Mutating a minibinder against a WOR-3 cytoplasmic protein

Our target was a cytoplasmic protein, or possibly one domain of it, from a bacterium of candidate division WOR-3.

Target sequence: MKKVALFTFNTDPVAFAHALLNAIEMRAKGWDAKVVIEGDSVKFVSLLRNETKPFADVWRRARDTGAIDCVCKACARKAGVEPAAIEQDLMLCSEMNGHPSMARFMEQGYEVVVV

Starting minibinder, 94 residues: GKSKKYKEFLKWALARFNEMEKKSKGFGSLLDVYMAQYEMYKKMEAEAKKLGISEKEKEKVDRKLYEKYKPALEEFERRQAERERERERERERQ

Here is the predicted structure of the unmutated complex.
Amino acid sequence: MKKVALFTFNTDPVAFAHALLNAIEMRAKGWDAKVVIEGDSVKFVSLLRNETKPFADVWRRARDTGAIDCVCKACARKAGVEPAAIEQDLMLCSEMNGHPSMARFMEQGYEVVVV
Amino acid sequence: GKSKKYKEFLKWALARFNEMEKKSKGFGSLLDVYMAQYEMYKKMEAEAKKLGISEKEKEKVDRKLYEKYKPALEEFERRQAERERERERERERQ
């Protein structure tokens, strides 16, 4: 069984959507696939709550399948999207100076992919 | 309210949606629907800015267009769920 942690930094909504689509597919294959939302891509946590936005359906599906591991706490605070993450019952990760730790995932046997 | 600019923007958006839909000859996949929605969204952002459309009025048009995408989104989601159930049944046979 493969273990993949997809860290999203890219602010291009197409890149963000593809990260989510791949995570959904990987989980459908029985892989332990997780998405960690970082950097300015945290904006999508708030933006894609609106079902009329492009890729909002992809975001909903990713959440429903359990693919979203966490949102970077420091990044979410800076962008003002912490309330949106809490509202959606998303975890806020801060174990590395307020940010998620790639090293922790690697130590747990995940292949880390940055998008 | 529904300003002259709003009515002009709505008419423009519906015309662009109809052009896109005819050109695509339907959608071949869920990703095709997502990409069409995104391309339309970008055109709408540019036109709304050009016409000075308020965010509130733009959201009303966004809602109207979403209702046009929704049947395709639901249909492809249904097809995908069917394929996953079939894959799961095959794995259980092994």
């Amino acid at each position: 069984m493969k273990k993949v942690a997809l860290f999203t930094f890219n602010t291009d909504p197409v890149a963000f959507a593809h990260a989510l689509l791949n995570a959904i597919e990987m989980r459908a294959k029985g892989w332990d696939a997780k998405v960690v939302i970082e950097g300015d891509s945290v904006k999508f946590v708030s933006l894609l709550r609106n079902e009329t936005k492009p890729f909002a359906d992809v975001w909903r599906r990713a959440r429903d399948t359990g693919a979203i591991d966490c949102v970077c706490k420091a990044c979410a605070r800076k962008a003002g999207v912490e309330p949106a993450a809490i509202e959606q019952d998303l975890m806020l990760c801060s174990e590395m100076n307020g940010h998620p730790s790639m090293a922790r995932f690697m130590e747990q046997g995940y292949e880390v992919v940055v998008v | 309210g529904k300003s002259k600019k709003y009515k002009e923007f709505l008419k423009w958006a519906l015309a662009r949606f109809n052009e896109m839909e005819k050109k695509s000859k339907g959608f071949g996949s869920l990703l095709d629907v997502y990409m069409a929605q995104y391309e339309m969204y970008k055109k709408m952002e540019a036109e709304a800015k050009k016409l000075g459309i308020s965010e509130k009025e733009k959201e009303k048009v966004d809602r109207k267009l979403y209702e046009k995408y929704k049947p395709a989104l639901e249909e492809f989601e249904r097809r995908q769920a069917e394929r996953e159930r079939e894959r799961e049944r095959e794995r259980e046979r092994q």

The site on the target combined a loop, E51, T52, K53, P54 and F55, with helical residues including P13, V14, H18, L21, D57, V58 and R61. It offered a hydrophobic patch alongside several charges. The binder's second helix lay across the patch, while its third helix met mostly polar residues.

All structures and outcomes here came from computational prediction, with nothing measured at the bench. Each trial added mutations to the best design so far, which I will call the template, and was judged against it.

The first trial, L30K+E77V, underperformed in silico. On the binder's second helix, L30 had only grazed the target's R61, and lysine put a positive charge beside that arginine. On the third helix, valine gave up E77's salt bridge to target R60, though it also removed a negative charge near target D57. Either the new repulsion or the lost bridge could have hurt.

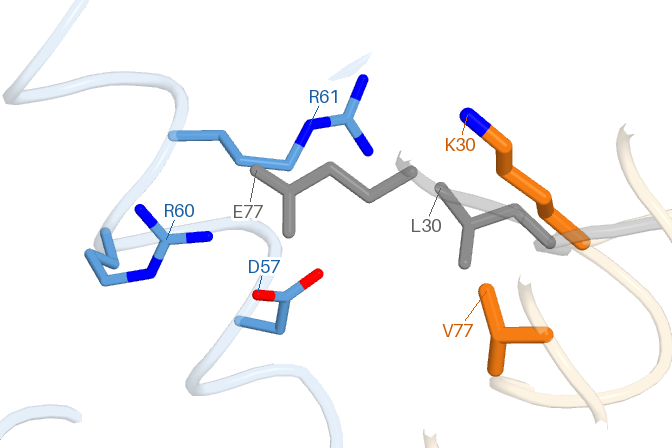
Binder mutations L30K+E77V, with old side chains in gray, new ones in orange, and target D57, R60 and R61 in blue. Dashes in these pictures mark polar contacts in a single prediction; a bond that most other predictions lack is treated as absent in the text.

Y34F+L73F came next and ranked worse. The binder's Y34, on the second helix, had rested against target F55, D57 and V58 while hydrogen bonding to D57 and R61. Phenylalanine kept the packing and reached target L21, but had no hydroxyl for those bonds. On the third helix, F73 met target D57 more fully than leucine had, and E77 switched its salt bridge from target R60 to R61. The added packing apparently did not repay the losses.

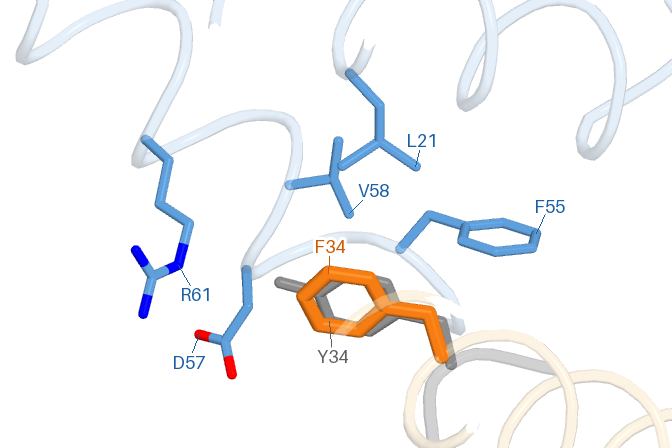
Binder Y34F with target L21, F55, D57, V58 and R61.

With Y38F+D62K, the design ranked far worse. The binder's Y38, on the second helix, had nestled among target P13, V14, P54 and F55, whereas D62, on the third, only skimmed target T52 and K53. The variant could not be placed reliably, so there were no new contacts to interpret. Its central position made Y38 a suspect, but the charge reversal could also have mattered.

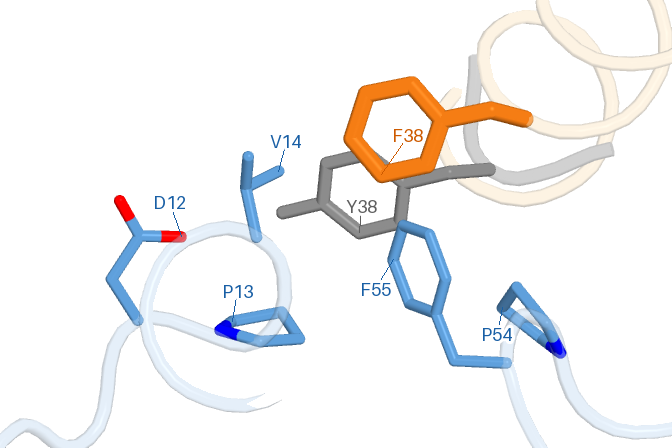
Binder Y38F, laid onto the template's pose, with target D12, P13, V14, P54 and F55.

The fourth trial, L31F+Y34L, ranked level with the template. On the second helix, F31 leaned on target H18, where leucine had only brushed H18 and L21. L34 held on to target F55 and V58 but lost D57 and R61, and the binder's M35 slipped off F55. A gain at one position may have offset a loss at the other.

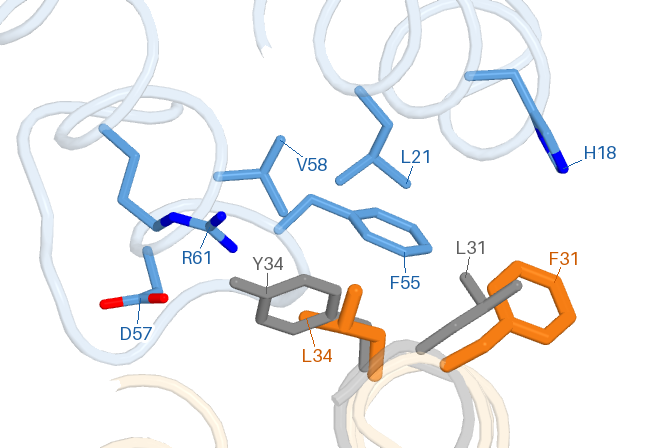
Binder L31F+Y34L with target H18, L21, F55, D57, V58 and R61.

Y34L+Q80L made little difference to the ranking. L34 again kept only its hydrophobic partners, and the third helix lost Q80's hydrogen bond to target R61. Meanwhile the binder's L31 settled against target H18, and its Y41 gained a hydrogen bond to target K53, which perhaps compensated.

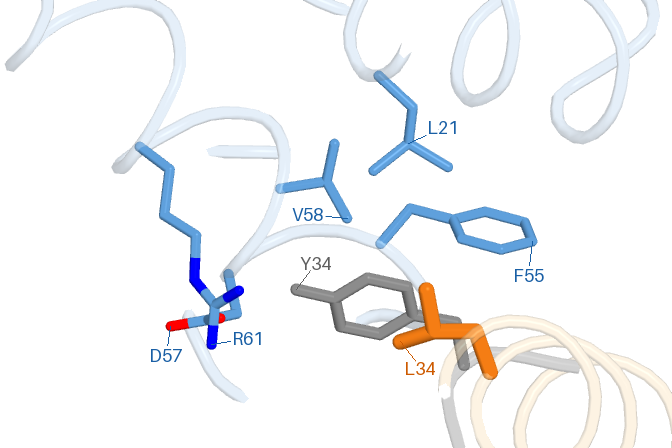
Binder Y34L with target L21, F55, D57, V58 and R61.

The sixth trial, Q37E+Y66H, underperformed by a wide margin in silico. Q37, on the second helix, had touched target P54 and hydrogen bonded to the backbone of T52. Glutamate, which lacks the amide's hydrogen bond donor, made no lasting contact. On the third helix, H66 preserved tyrosine's contacts with target E51 and T52 and added a backbone bond, but the binder's Y34 lost its bond to target D57. The cost could not be assigned to either mutation alone.

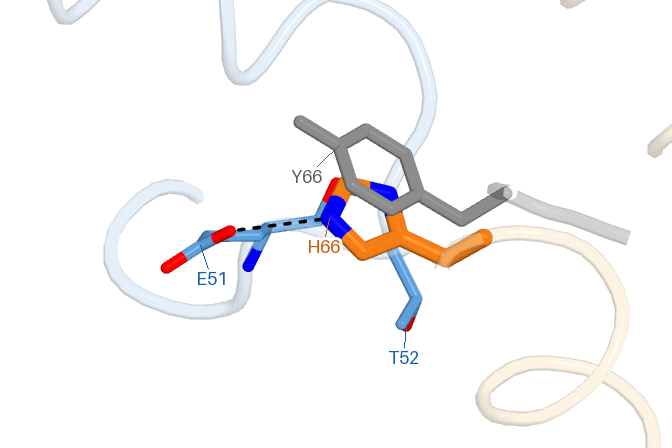
Binder Y66H with target E51 and T52.

D62N+E84K, both on the third helix, ranked about the same. Position 62 remained at the fringe of target T52, and position 84 had no stable partner in either form. The binder's E59 gained a hydrogen bond to target N50, and its K58 no longer sat near the like charge of target K53, without evident benefit.

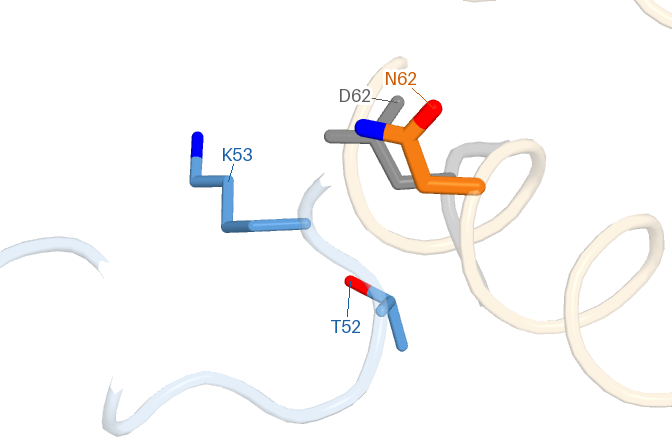
Binder D62N with target T52 and K53.

Then came Y41V+E77M, which left the ranking essentially unchanged. On the second helix, valine still reached target P54, as tyrosine had. Methionine at 77 dropped both the attraction to target R60 and the repulsion from D57, effects that may have roughly cancelled.

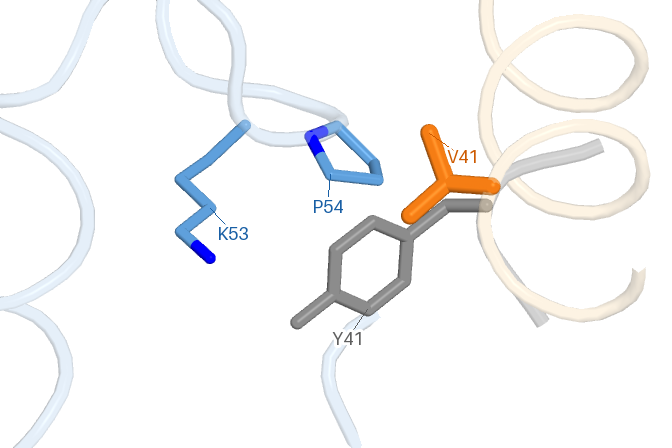
Binder Y41V with target K53 and P54.

In the ninth trial, Q37S+Q80S ranked worse. Neither serine kept a steady contact, so the binder lost Q37's hold on target T52 and P54 along with Q80's bond to target R61. Serine can form hydrogen bonds, but was probably too short to span these gaps.

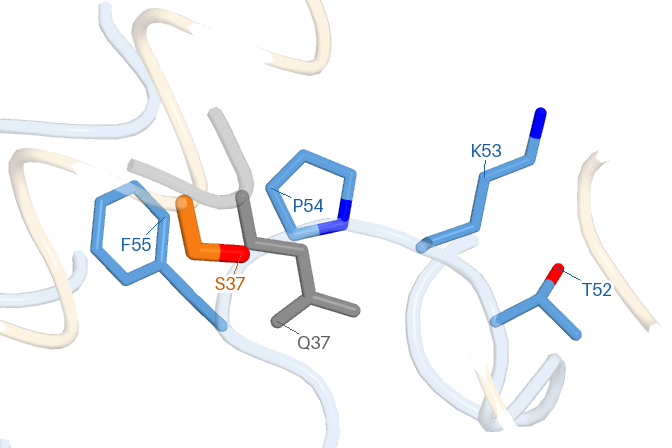
Binder Q37S with target T52, K53, P54 and F55.

The pair L30K+R91Q underperformed in silico. Lysine again sat close to target R61, while position 91, far along the third helix, had no regular target contact before or after. A new salt bridge between binder D62 and target K53 did not rescue the design. Two setbacks sharing L30K suggested charge repulsion, although that mutation was never tested alone.

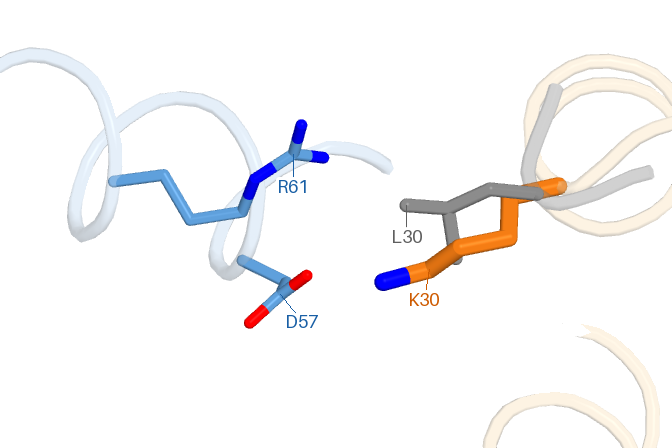
Binder L30K with target D57 and R61.

The eleventh trial, L31M+E77I, outperformed the template in silico. Methionine, longer and more flexible than leucine, turned a glancing touch with target H18 into real packing. Isoleucine at 77 had no steady partner, removing both the bridge to target R60 and the like charge near D57. The closer fit at H18 was a plausible reason for the gain, but relief of repulsion may have contributed. Both mutations were carried into the new template.

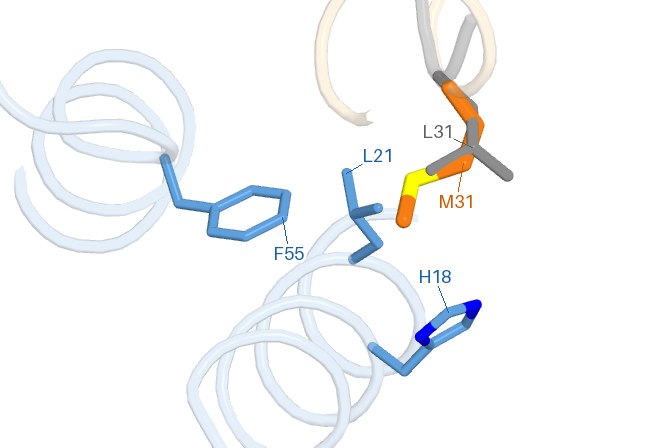
Binder L31M with target H18, L21 and F55.

Against that template, M31Q+Y66L ranked far worse. Glutamine stayed against target H18 and even hydrogen bonded to it. Leucine at 66 still touched target E51 and T52 but lost tyrosine's bond to E51, and the binder's R63 stopped packing there. The looser hold on the loop, or the cost of partly burying a polar amide at 31, could have outweighed the gains, which included a salt bridge from binder K70 to target E51.

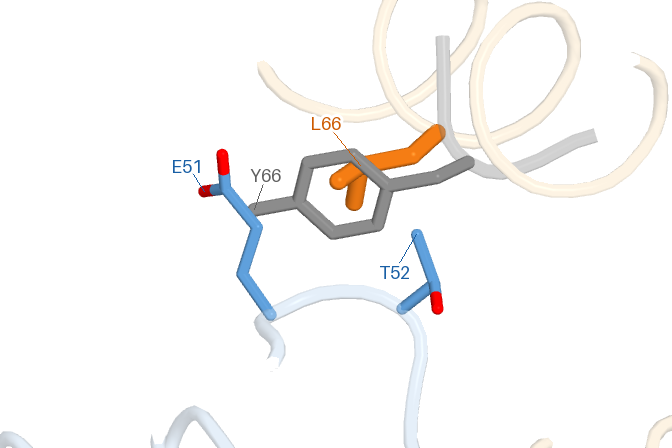
Binder Y66L with target E51 and T52.

Y34L+Y41H underperformed heavily in silico. L34 once more gave up the bonds to target D57 and R61. H41 retained contact with target P54, but the binder's Q37 came away from that proline, and its M35 from target F55. Since Y34L had been tolerated twice, the lost bonds alone were a poor explanation. Histidine, the changed template or a lack of compensating contacts may have made the difference.

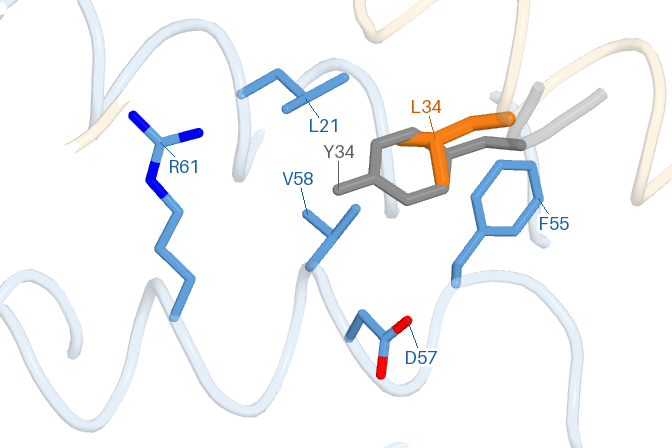
Binder Y34L beside target L21, F55, D57, V58 and R61.

In the fourteenth trial, Q37F+M44I ranked better. In this template Q37 touched target P54 but no longer bonded to T52, so there was little polar contact to lose. Phenylalanine also lay against P54, and aromatic rings often pair well with proline. Position 44, further along the second helix, had no consistent target contact either way. That pointed toward F37, though an indirect effect of I44 remained possible. Both joined the template.

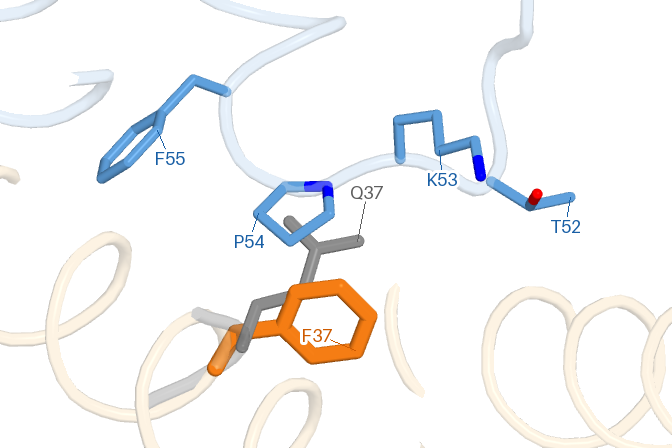
Binder Q37F with target T52, K53, P54 and F55.

F37W+R63A ranked on a par with this updated template. Tryptophan stayed on target P54 and added a hydrogen bond to the backbone of T52. On the third helix, alanine surrendered R63's packing and salt bridge with target E51, and the binder's Y66 lost its bond to the same glutamate. Gains and losses along the loop may have balanced.

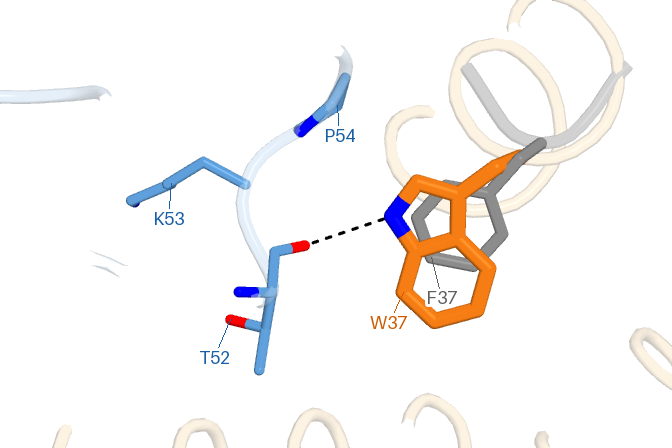
Binder F37W with target T52, K53 and P54.

With Y66K+L73Y, the design ranked far worse. In the template, Y66 held target E51 and T52, and L73 by now rested against target D57. Lysine might seem a natural partner for E51, but no trustworthy arrangement of the complex emerged. Contacts therefore could not tell us whether losing the ring at 66 or adding bulk at 73 was responsible.

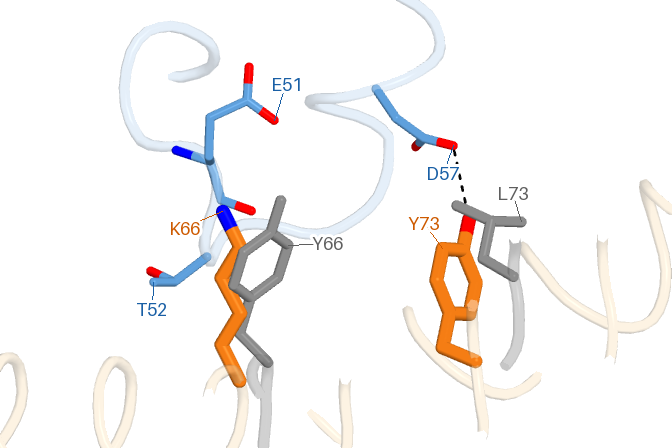
Binder Y66K+L73Y with target E51, T52 and D57.

The seventeenth trial, L30M+F37L, underperformed sharply in silico. Methionine at 30 merely grazed target R61, as leucine had. Leucine at 37 scarcely reached target P54, and the binder's Y41 lost the hydrogen bond it made to target K53 in this template. This fitted the idea that a broad aromatic face suited the proline better than a branched aliphatic chain.

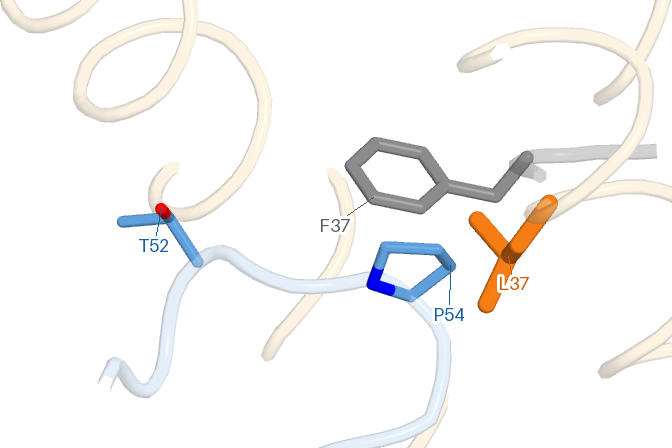
Binder F37L with target T52 and P54.

M35L+L73G ranked far worse. On the second helix, M35 had spanned target V14 and F55, whereas leucine reached only V14. Glycine at 73 abandoned target D57, and the binder's Y34 also lost its packing there. Both mutations thinned the interface, and glycine may additionally have destabilized the third helix.

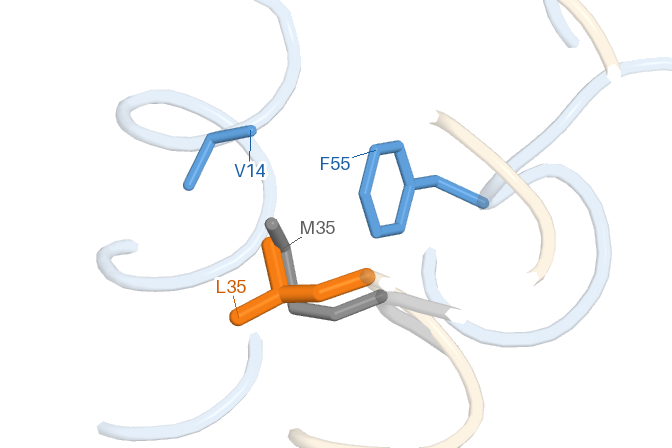
Binder M35L with target V14 and F55.

The best design overall was thus the one from the fourteenth trial, carrying L31M+Q37F+M44I+E77I. It ranked far better than the starting design, and its interface was predicted with confidence.

Final sequence: GKSKKYKEFLKWALARFNEMEKKSKGFGSLMDVYMAFYEMYKKIEAEAKKLGISEKEKEKVDRKLYEKYKPALEEFIRRQAERERERERERERQ

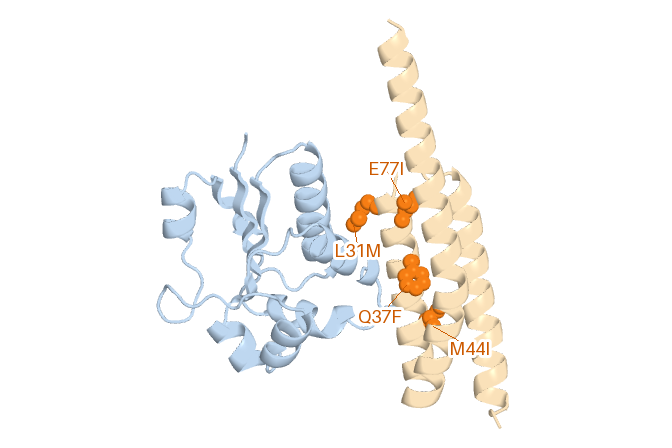
The whole final complex, with the target in pale blue, the binder in pale orange, and side chains that differ from the start as orange spheres.

So what did this target want from a binder? The predictions favored a second helix that covered the hydrophobic patch with methionines and aromatic rings. In the final model, binder M31 reached target H18 and L21, M35 spanned target V14 and F55, and F37, Y38 and Y41 gathered around target P54, with Y38 also covering P13, V14 and F55. Tryptophan at 37 and valine at 41 were each tolerated in one pairing.

Around that patch, they favored side chains that combined packing with a polar interaction: binder Y34 toward target D57 and R61, Y41 toward target K53, and Y66 and R63 toward target E51. Every design that replaced Y66 ranked far worse, while R63 and Y34 could be exchanged in some combinations. Leucine remained the preferred residue at binder position 73, beside target D57, and the salt bridge from position 77 was dispensable.

The predictions argued against a positive charge at binder position 30, a short, acidic or branched aliphatic residue at 37, and disturbing M35, Y38, Y66 or L73. Because the mutations always came in pairs, each of these preferences remained an inference about predicted binding.